# Fitting a nanobody to FlbD

How can a binder cover greasy side chains while also satisfying the charges and backbone groups around them? This site on the bacterial flagellar protein FlbD poses that problem, with leucines and isoleucines lying among arginines along strands and loops. The structures and outcomes that follow come from a computer model and have not been checked by experiment.

Target: MIRVSGLQGRELTLNADLIETIERTPDTIIKLTNERRYIVREAPEEVVRRVIEFRQAILSGPEIIDRSAPPRSPPQ

Starting nanobody: QVQLVESVGGLVQPGDSLRLSCAASGPNVNYHILAWFRQVPGKEREFVSHIRPLGGTNYADSVEGRFTISRDSAKRTVYLQMNTLAPEDTAAYYCAAIEVDPGTGEYNEAPDSWGQGTLVTVSS

This is the structural model for those sequences.
């Protein structure tokens, strides 16, 4: 899921798995595989960056914390 | 729905220029994609050009470089500047509008509204 902004700046969340194309003409058009199209305010590069970040977050999985090693940094 | 009214077309010679206009009225006109289509009798209506609310444009290959679409949001009018006209450009020209959700930017490519059309004839 990624966040994008519509024509009047209203934020919406799109399912990144449904994105078929992202075009610049010069506005940004996101076409979904279900034929729905969105004119969004973000640049195509920003939309792509958000898709990549979403995919990377999924692939990272849960963090495993090893408590057997001494603490190395101050608490936050 | 929006209402669309095209300017009077005309009869011109090959190589001439002609400018069409289309006045749009109704709700949220400035958030519509405005488009030009044309139809030669006996053929399917074909896409010519469109302009999106944020200014992006597309052209059919057959007119790119010769035709220019523009819009004036204050006047709620879309224009088609047709340069270097040739006999194959002879057709009925239609203004069309595609509704875009102003909040989400969502749209489908099928026009929601059509003008009545105006004839452009380029003599051979």
């Amino acid at each position: 899921m990624i966040r994008v902004s519509g024509l009047q700046g209203r934020e919406l969340t799109l399912n990144a798995d449904l994105i078929e194309t992202i075009e610049r003409t010069p506005d940004t058009i996101i076409k979904l595989t279900n034929e729905r199209r969105y004119i969004v305010r973000e640049a195509p590069e920003e939309v792509v960056r958000r898709v990549i970040e979403f995919r990377q977050a999924i692939l990272s999985g849960p963090e495993i914390i090893d408590r057997s090693a001494p603490p190395r940094s101050p608490p936050q | 729905q929006v209402q669309l009214v095209e300017s009077v077309g005309g009869l011109v010679q090959p190589g001439d220029s002609l400018r069409l206009s289309c006045a749009a009225s109704g709700p949220n006109v400035n958030y519509h994609i405005l488009a030009w289509f044309r139809q030669v009798p006996g053929k399917e209506r074909e896409f010519v050009s469109h302009i999106r609310p944020l200014g992006g444009t597309n052209y059919a290959d057959s007119v790119e470089g010769r035709f220019t679409i523009s819009r004036d949001s204050a006047k709620r009018t879309v224009y088609l500047q047709m340069n270097t006209l040739a006999p194959e450009d002879t057709a009925a020209y239609y203004c069309a509008a595609i509704e875009v959700d102003p909040g989400t930017g969502e749209y489908n490519e099928a026009p929601d509204s059509w003008g009545q059309g105006t004839l452009v004839t380029v003599s051979s």

Numbering is sequential along each chain, not an antibody scheme. All mutations are in the nanobody's binding loops (CDRs), and each variant is made from, and compared with, the best design so far.

## Variant 1

Y31 in CDR1 hydrogen-bonds to target Q8. In CDR2, G56 grazes target T25–D27 and T57 bonds backbone-to-backbone with target T25. What follows from Y to R at position 31, G to V at 56 and T to S at 57?

Prediction: The modelled interface deteriorates sharply, leaving no reliable pose. Valine may crowd the target loop, but no mutation is isolated.

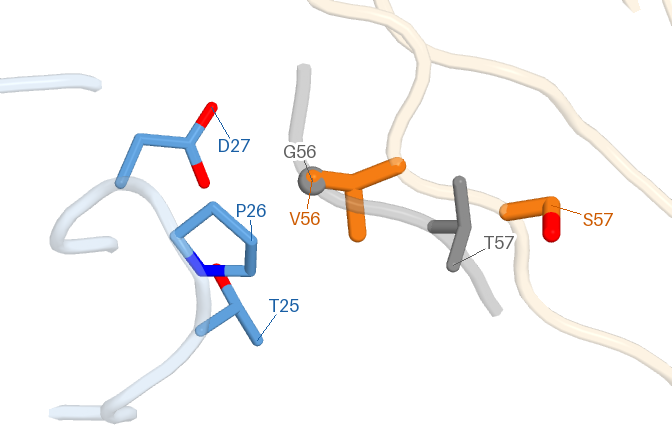
G to V at 56 and T to S at 57 beside target T25–D27, with old side chains gray, new ones orange and target residues blue. Only one of the repeated predictions is pictured each time, with dashes for its possible hydrogen bonds; the text follows the consensus of the predictions, so the two can differ.

## Variant 2

R52 hydrogen-bonds to target T25, salt-bridges D27 and contacts I29 and I39. In CDR3, E109 pairs with target R37. How do R to Y at position 52 and E to D at 109 fare?

Prediction: Predicted affinity is about unchanged. Y52 lies against target T25, D27 and I29, while D109 keeps its salt bridge. New hydrogen bonds from the CDR2 backbone to target D27 may offset arginine's lost bonds.

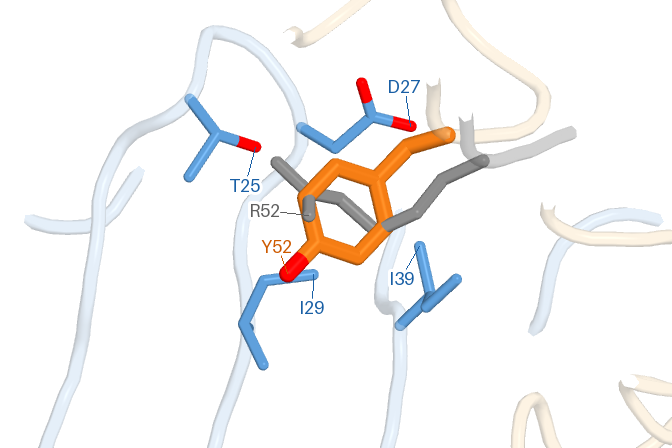
R to Y at 52 with target T25, D27, I29 and I39.

## Variant 3

T104 touches target L12, while R52 and E109 form salt bridges. What about R to F at position 52, T to G at 104 and E to P at 109?

Prediction: The modelled interface holds level. F52 contacts target D27, I29 and I39, G104 makes little contact, and P109 rests on target R37. New CDR2 backbone bonds may compensate for both lost bridges.

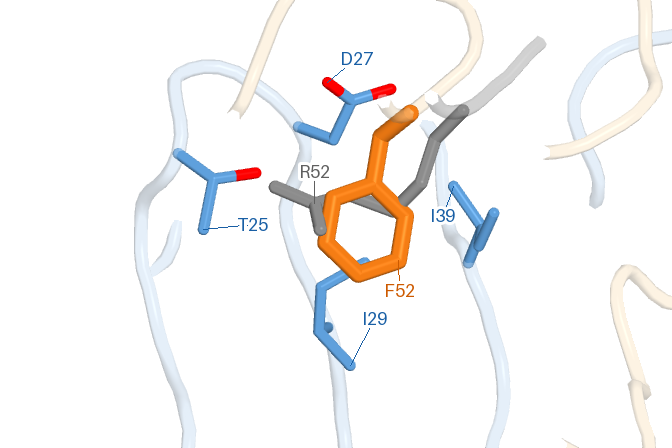
R to F at 52 with target T25, D27, I29 and I39.

## Variant 4

L54 rests on target L7 and I39, and N108 skims target E35 and R36. What do L to K at position 54 and N to T at 108 do?

Prediction: Predicted affinity hardly moves. K54 keeps contact with target L7 but approaches the like-charged R41, apparently at little cost. T108 stays peripheral.

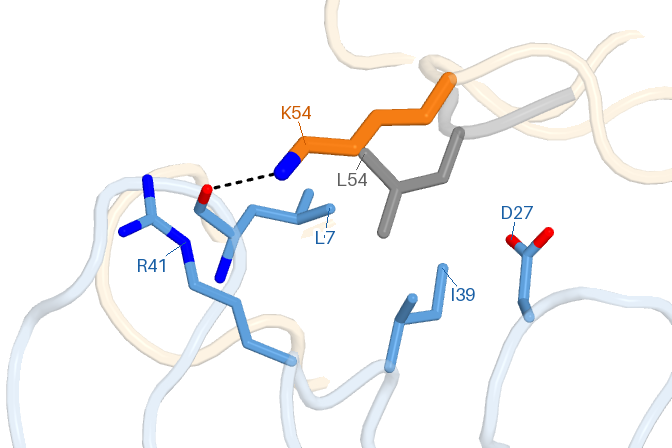
L to K at 54 with target L7, D27, I39 and R41.

## Variant 5

G105 bonds backbone-to-backbone with target I39, L54 touches target L7 and I39, and E109 pairs with target R37. What follows from L to K at position 54, G to A at 105 and E to D at 109?

Prediction: Predicted affinity rises, and all three mutations carry forward. A105 keeps the backbone bond and adds contact with target L12. K54's backbone bonds to target D27, and D109 retains its bridge. Alanine's methyl plausibly fills a small gap, though the credit cannot be divided.

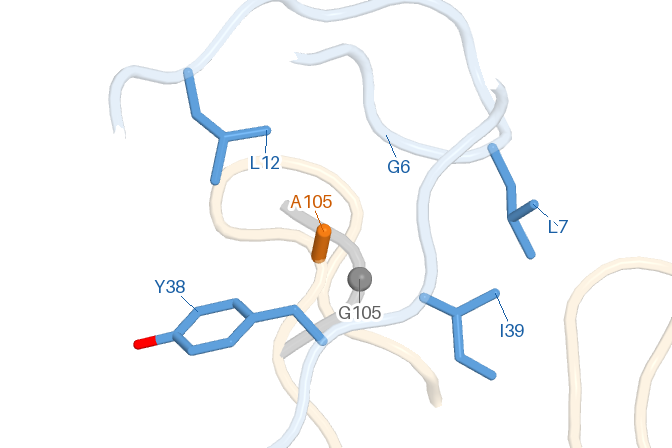
G to A at 105 with target G6, L7, L12, Y38 and I39.

## Variant 6

R52 now bonds to target T25 and touches I29. Y107 lies across target I29 and R37–I39, bonding to R37's backbone. How do R to Y at position 52 and Y to F at 107 fare?

Prediction: This is a better predicted binder, and both mutations stay. Y52 contacts target D27 and I29, G55's backbone bonds to target D27, and F107 keeps tyrosine's contacts. Dropping the hydroxyl may suit this largely nonpolar patch, since burying one costs hydrogen bonds to water.

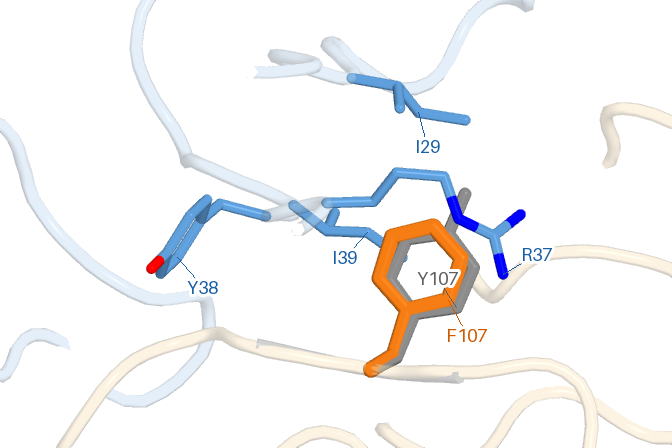
Y to F at 107 with target I29 and R37–I39.

## Variant 7

Y52 covers target D27 and I29, N28 grazes target Q8, and P102 skims target Q8 and R10. What about N to K at position 28, Y to G at 52 and P to D at 102?

Prediction: Predicted affinity falls steeply, with no dependable pose. Removing the ring probably uncovers target I29, although the other mutations may contribute.

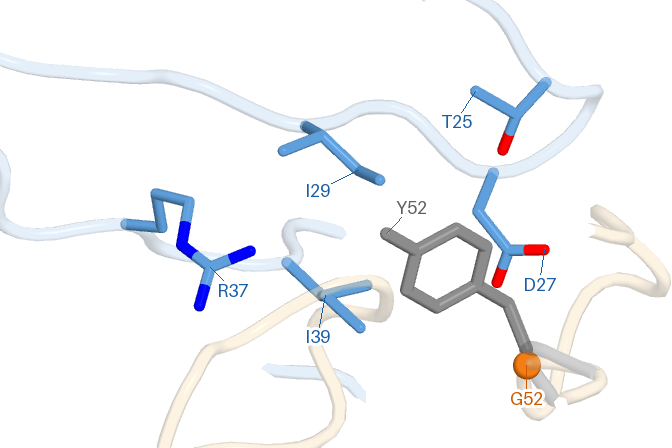
Y to G at 52, laid onto the earlier pose, with target T25, D27, I29, R37 and I39.

## Variant 8

The backbones of K54 and G55 bond to target D27, and F107 spans target I29 and R37–I39. What follows from K to R at position 54, G to H at 55 and F to Y at 107?

Prediction: Predicted affinity is lower. R54 and Y107 preserve their predecessors' contacts, but H55 loses its bond to target D27. That loss or the restored hydroxyl could be responsible.

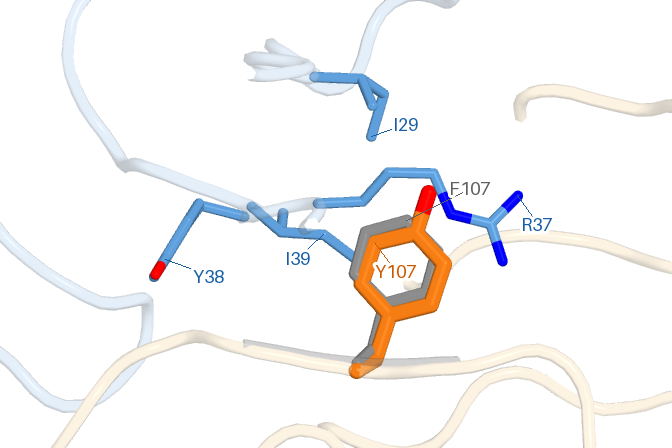
F to Y at 107 with target I29 and R37–I39.

## Variant 9

Y31 rests on target L7 and Q8, P102 skims target Q8 and R10, and E106 touches target Y38 and salt-bridges R36. How do Y to H at position 31, P to M at 102 and E to V at 106 fare?

Prediction: The variant is a much poorer predicted binder, without a trustworthy pose. Valine cannot pair with target R36, which is one possible cause.

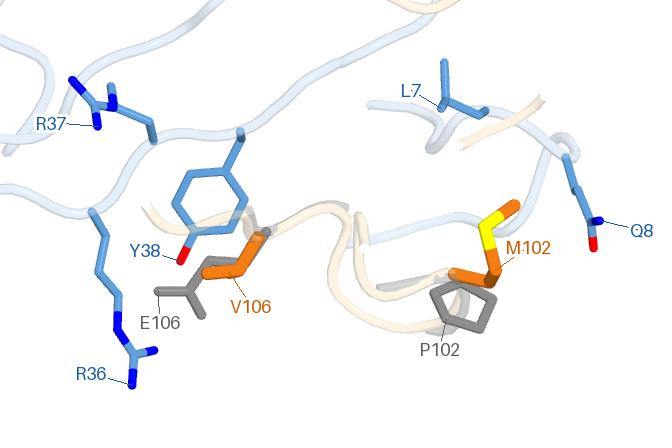
E to V at 106 and P to M at 102 with target L7, Q8 and R36–Y38.

## Variant 10

G56 bonds to target T25's backbone, while A105 and F107 lie along the target's R37–I39 strand. What do G to R at position 56, A to I at 105 and F to Y at 107 do?

Prediction: The modelled interface deteriorates severely, and no convincing pose emerges. Bulk at 56 or 105 may prevent the backbones from meeting.

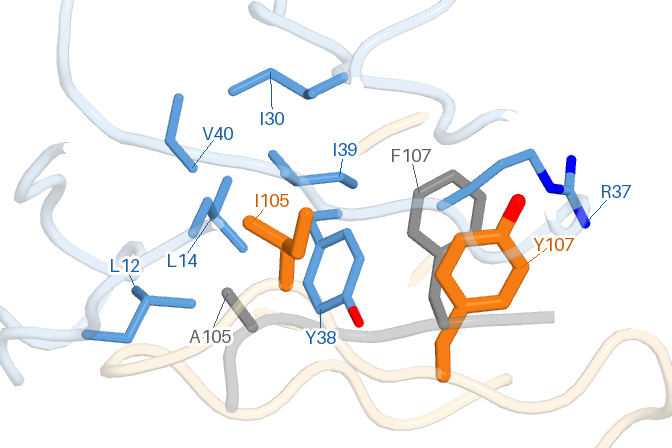
A to I at 105 and F to Y at 107, laid onto the earlier pose, with target L12, L14, I30 and R37–V40.

## Variant 11

A105 touches target L12, and F107 reaches target I29. What follows from A to G at position 105 and F to Y at 107?

Prediction: Predicted affinity is far lower. Both backbone bonds survive, but G105 loses target L12 and Y107 loses target I29. This suggests that nonpolar contact matters beyond backbone pairing.

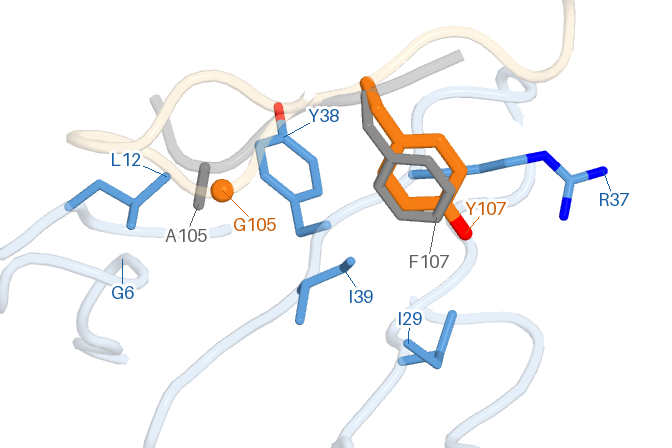
F to Y at 107 and A to G at 105 with target G6, L12, I29 and R37–I39.

## Variant 12

V100 contacts target I39, G103 grazes target R10 and L12, and N108 skims target R37. What about V to P at position 100, G to D at 103 and N to T at 108?

Prediction: The modelled interface improves, and all three mutations are kept. D103 salt-bridges target R10, P100 retains target I39, and T108 remains peripheral. N28 also gains a hydrogen bond to target Q8. The new charge pair probably helps, and proline may stiffen CDR3.

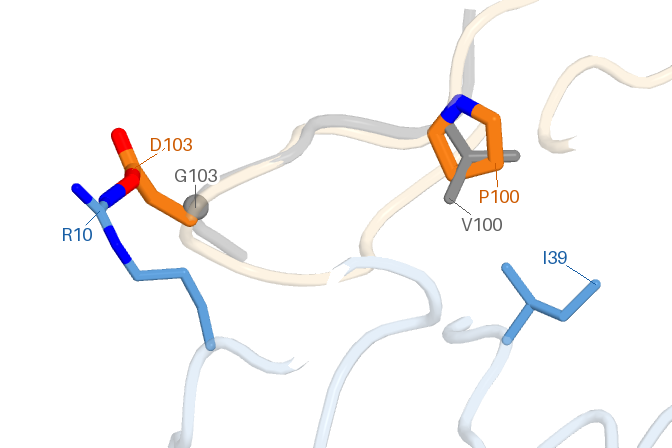
G to D at 103 and V to P at 100 with target R10 and I39.

## Variant 13

Y52 covers target T25, D27 and I29, A105 now touches target Y38, and F107 spans target I29 and R37–I39. How do Y to R at position 52, A to G at 105 and F to Y at 107 fare?

Prediction: Predicted affinity falls sharply, and the pose becomes uncertain. All three residues were tolerated in the starting design, so their effect seems to depend on the surrounding sequence.

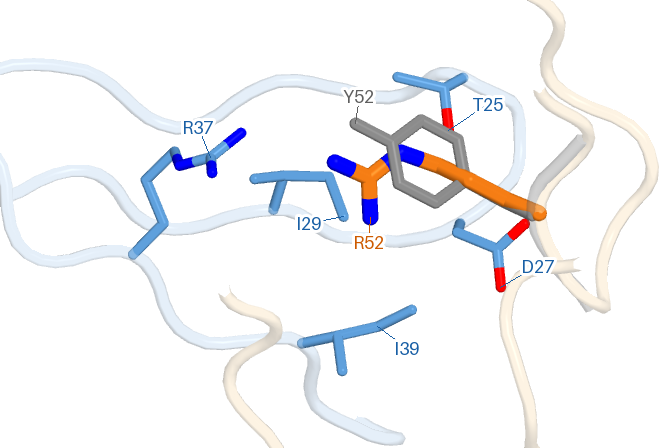
Y to R at 52, laid onto the earlier pose, with target T25, D27, I29, R37 and I39.

## Variant 14

Y52 and F107 both touch target I29, and F107 bonds to target R37's backbone. What follows from Y to L at position 52 and F to P at 107?

Prediction: This is a far poorer predicted binder, with no settled pose. Both rings are gone, and proline lacks the backbone NH that strand pairing may require.

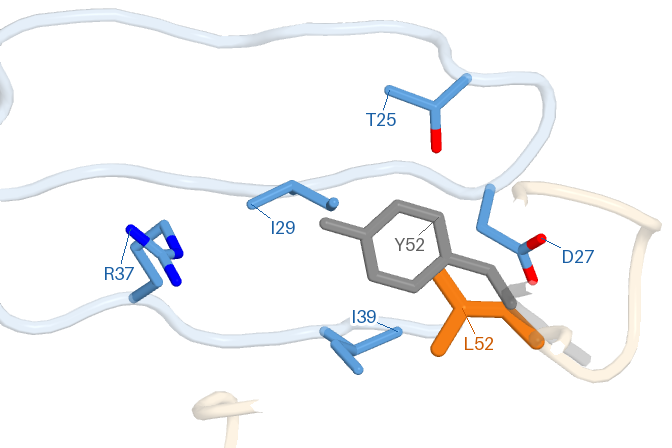
Y to L at 52 with target T25, D27, I29, R37 and I39.

## Variant 15

F107 lies against target R37 and its neighbors, and D109 salt-bridges that arginine. What do F to S at position 107 and D to T at 109 do?

Prediction: Predicted affinity is much lower, with no credible pose. Variant 3 tolerated losing this bridge, so the missing ring is the likelier cause.

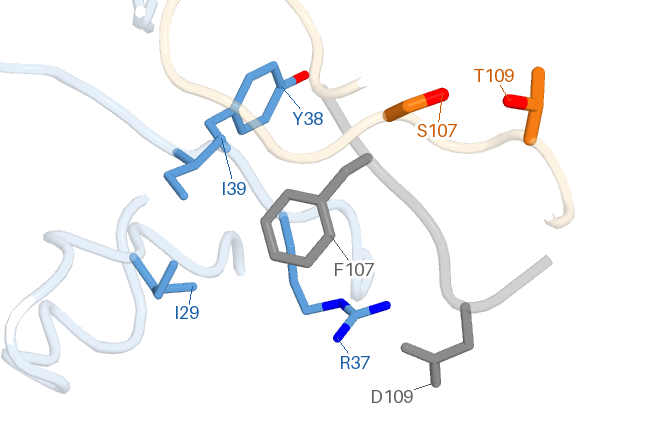
F to S at 107 and D to T at 109, laid onto the earlier pose, with target I29 and R37–I39.

## Variant 16

P53 contacts target L7 and I39, G56 bonds to target T25, and F107 covers target I29 and R37–I39. What about P to A at position 53, G to F at 56 and F to G at 107?

Prediction: The modelled interface deteriorates greatly and cannot be placed reliably. Lost nonpolar contact and crowding at 56 are both plausible causes.

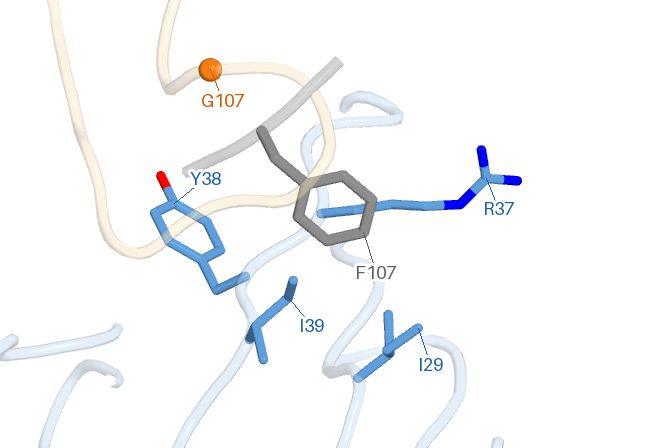
F to G at 107 with target I29 and R37–I39.

## Variant 17

Y31 touches target L7 and Q8, while Y52 and G56 meet the target loop around T25. How do Y to H at position 31, Y to K at 52 and G to M at 56 fare?

Prediction: Predicted affinity falls a long way, leaving the pose unresolved. Every replacement of G56 accompanies a large drop, hinting at limited room, though none is tested alone.

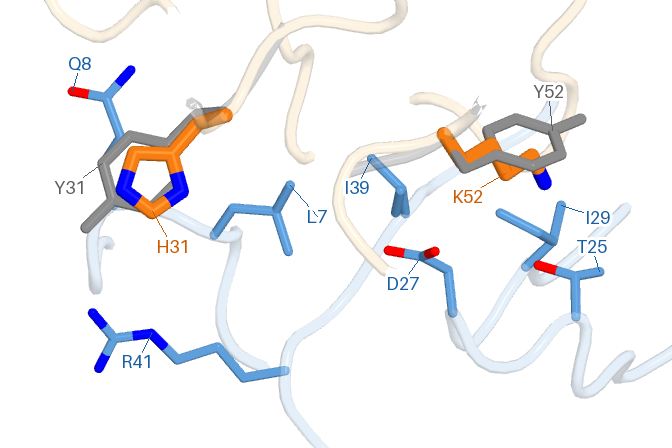
Y to K at 52 and Y to H at 31, laid onto the earlier pose, with target L7, Q8, T25, D27, I29, I39 and R41.

## What this target wants

The best design is variant 12, which includes the mutations from variants 5 and 6. Its predicted affinity is far higher than the starting design's, and its interface is modelled with confidence.

Best design: QVQLVESVGGLVQPGDSLRLSCAASGPNVNYHILAWFRQVPGKEREFVSHIYPKGGTNYADSVEGRFTISRDSAKRTVYLQMNTLAPEDTAAYYCAAIEPDPDTAEFTDAPDSWGQGTLVTVSS

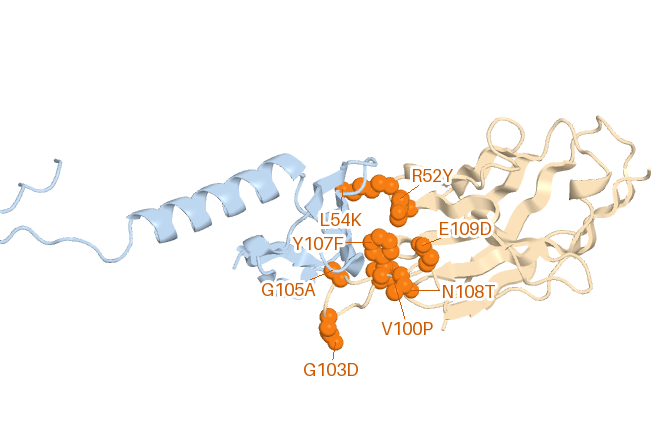
The final complex, with the target pale blue, the binder pale orange and side chains that differ from the start as orange spheres.

The predictions favor a CDR3 that pairs with the target backbone at R37 and I39, using a small alanine at 105 and a phenylalanine at 107. They favor tyrosine at 52 over target I29, with Y31, P53 and P100 covering target L7 and I39. Acidic residues at 103, 106 and 109 complement target R10, R36 and R37, although the bridge from 109 appears dispensable. Glycines at 55 and 56 seem to let CDR2 approach the target's T25–D27 loop.

The predictions disfavor bulk at 56, either glycine or a large side chain at 105, and losing the ring or restoring the hydroxyl at 107. Because mutations always come in groups, each preference remains an inference.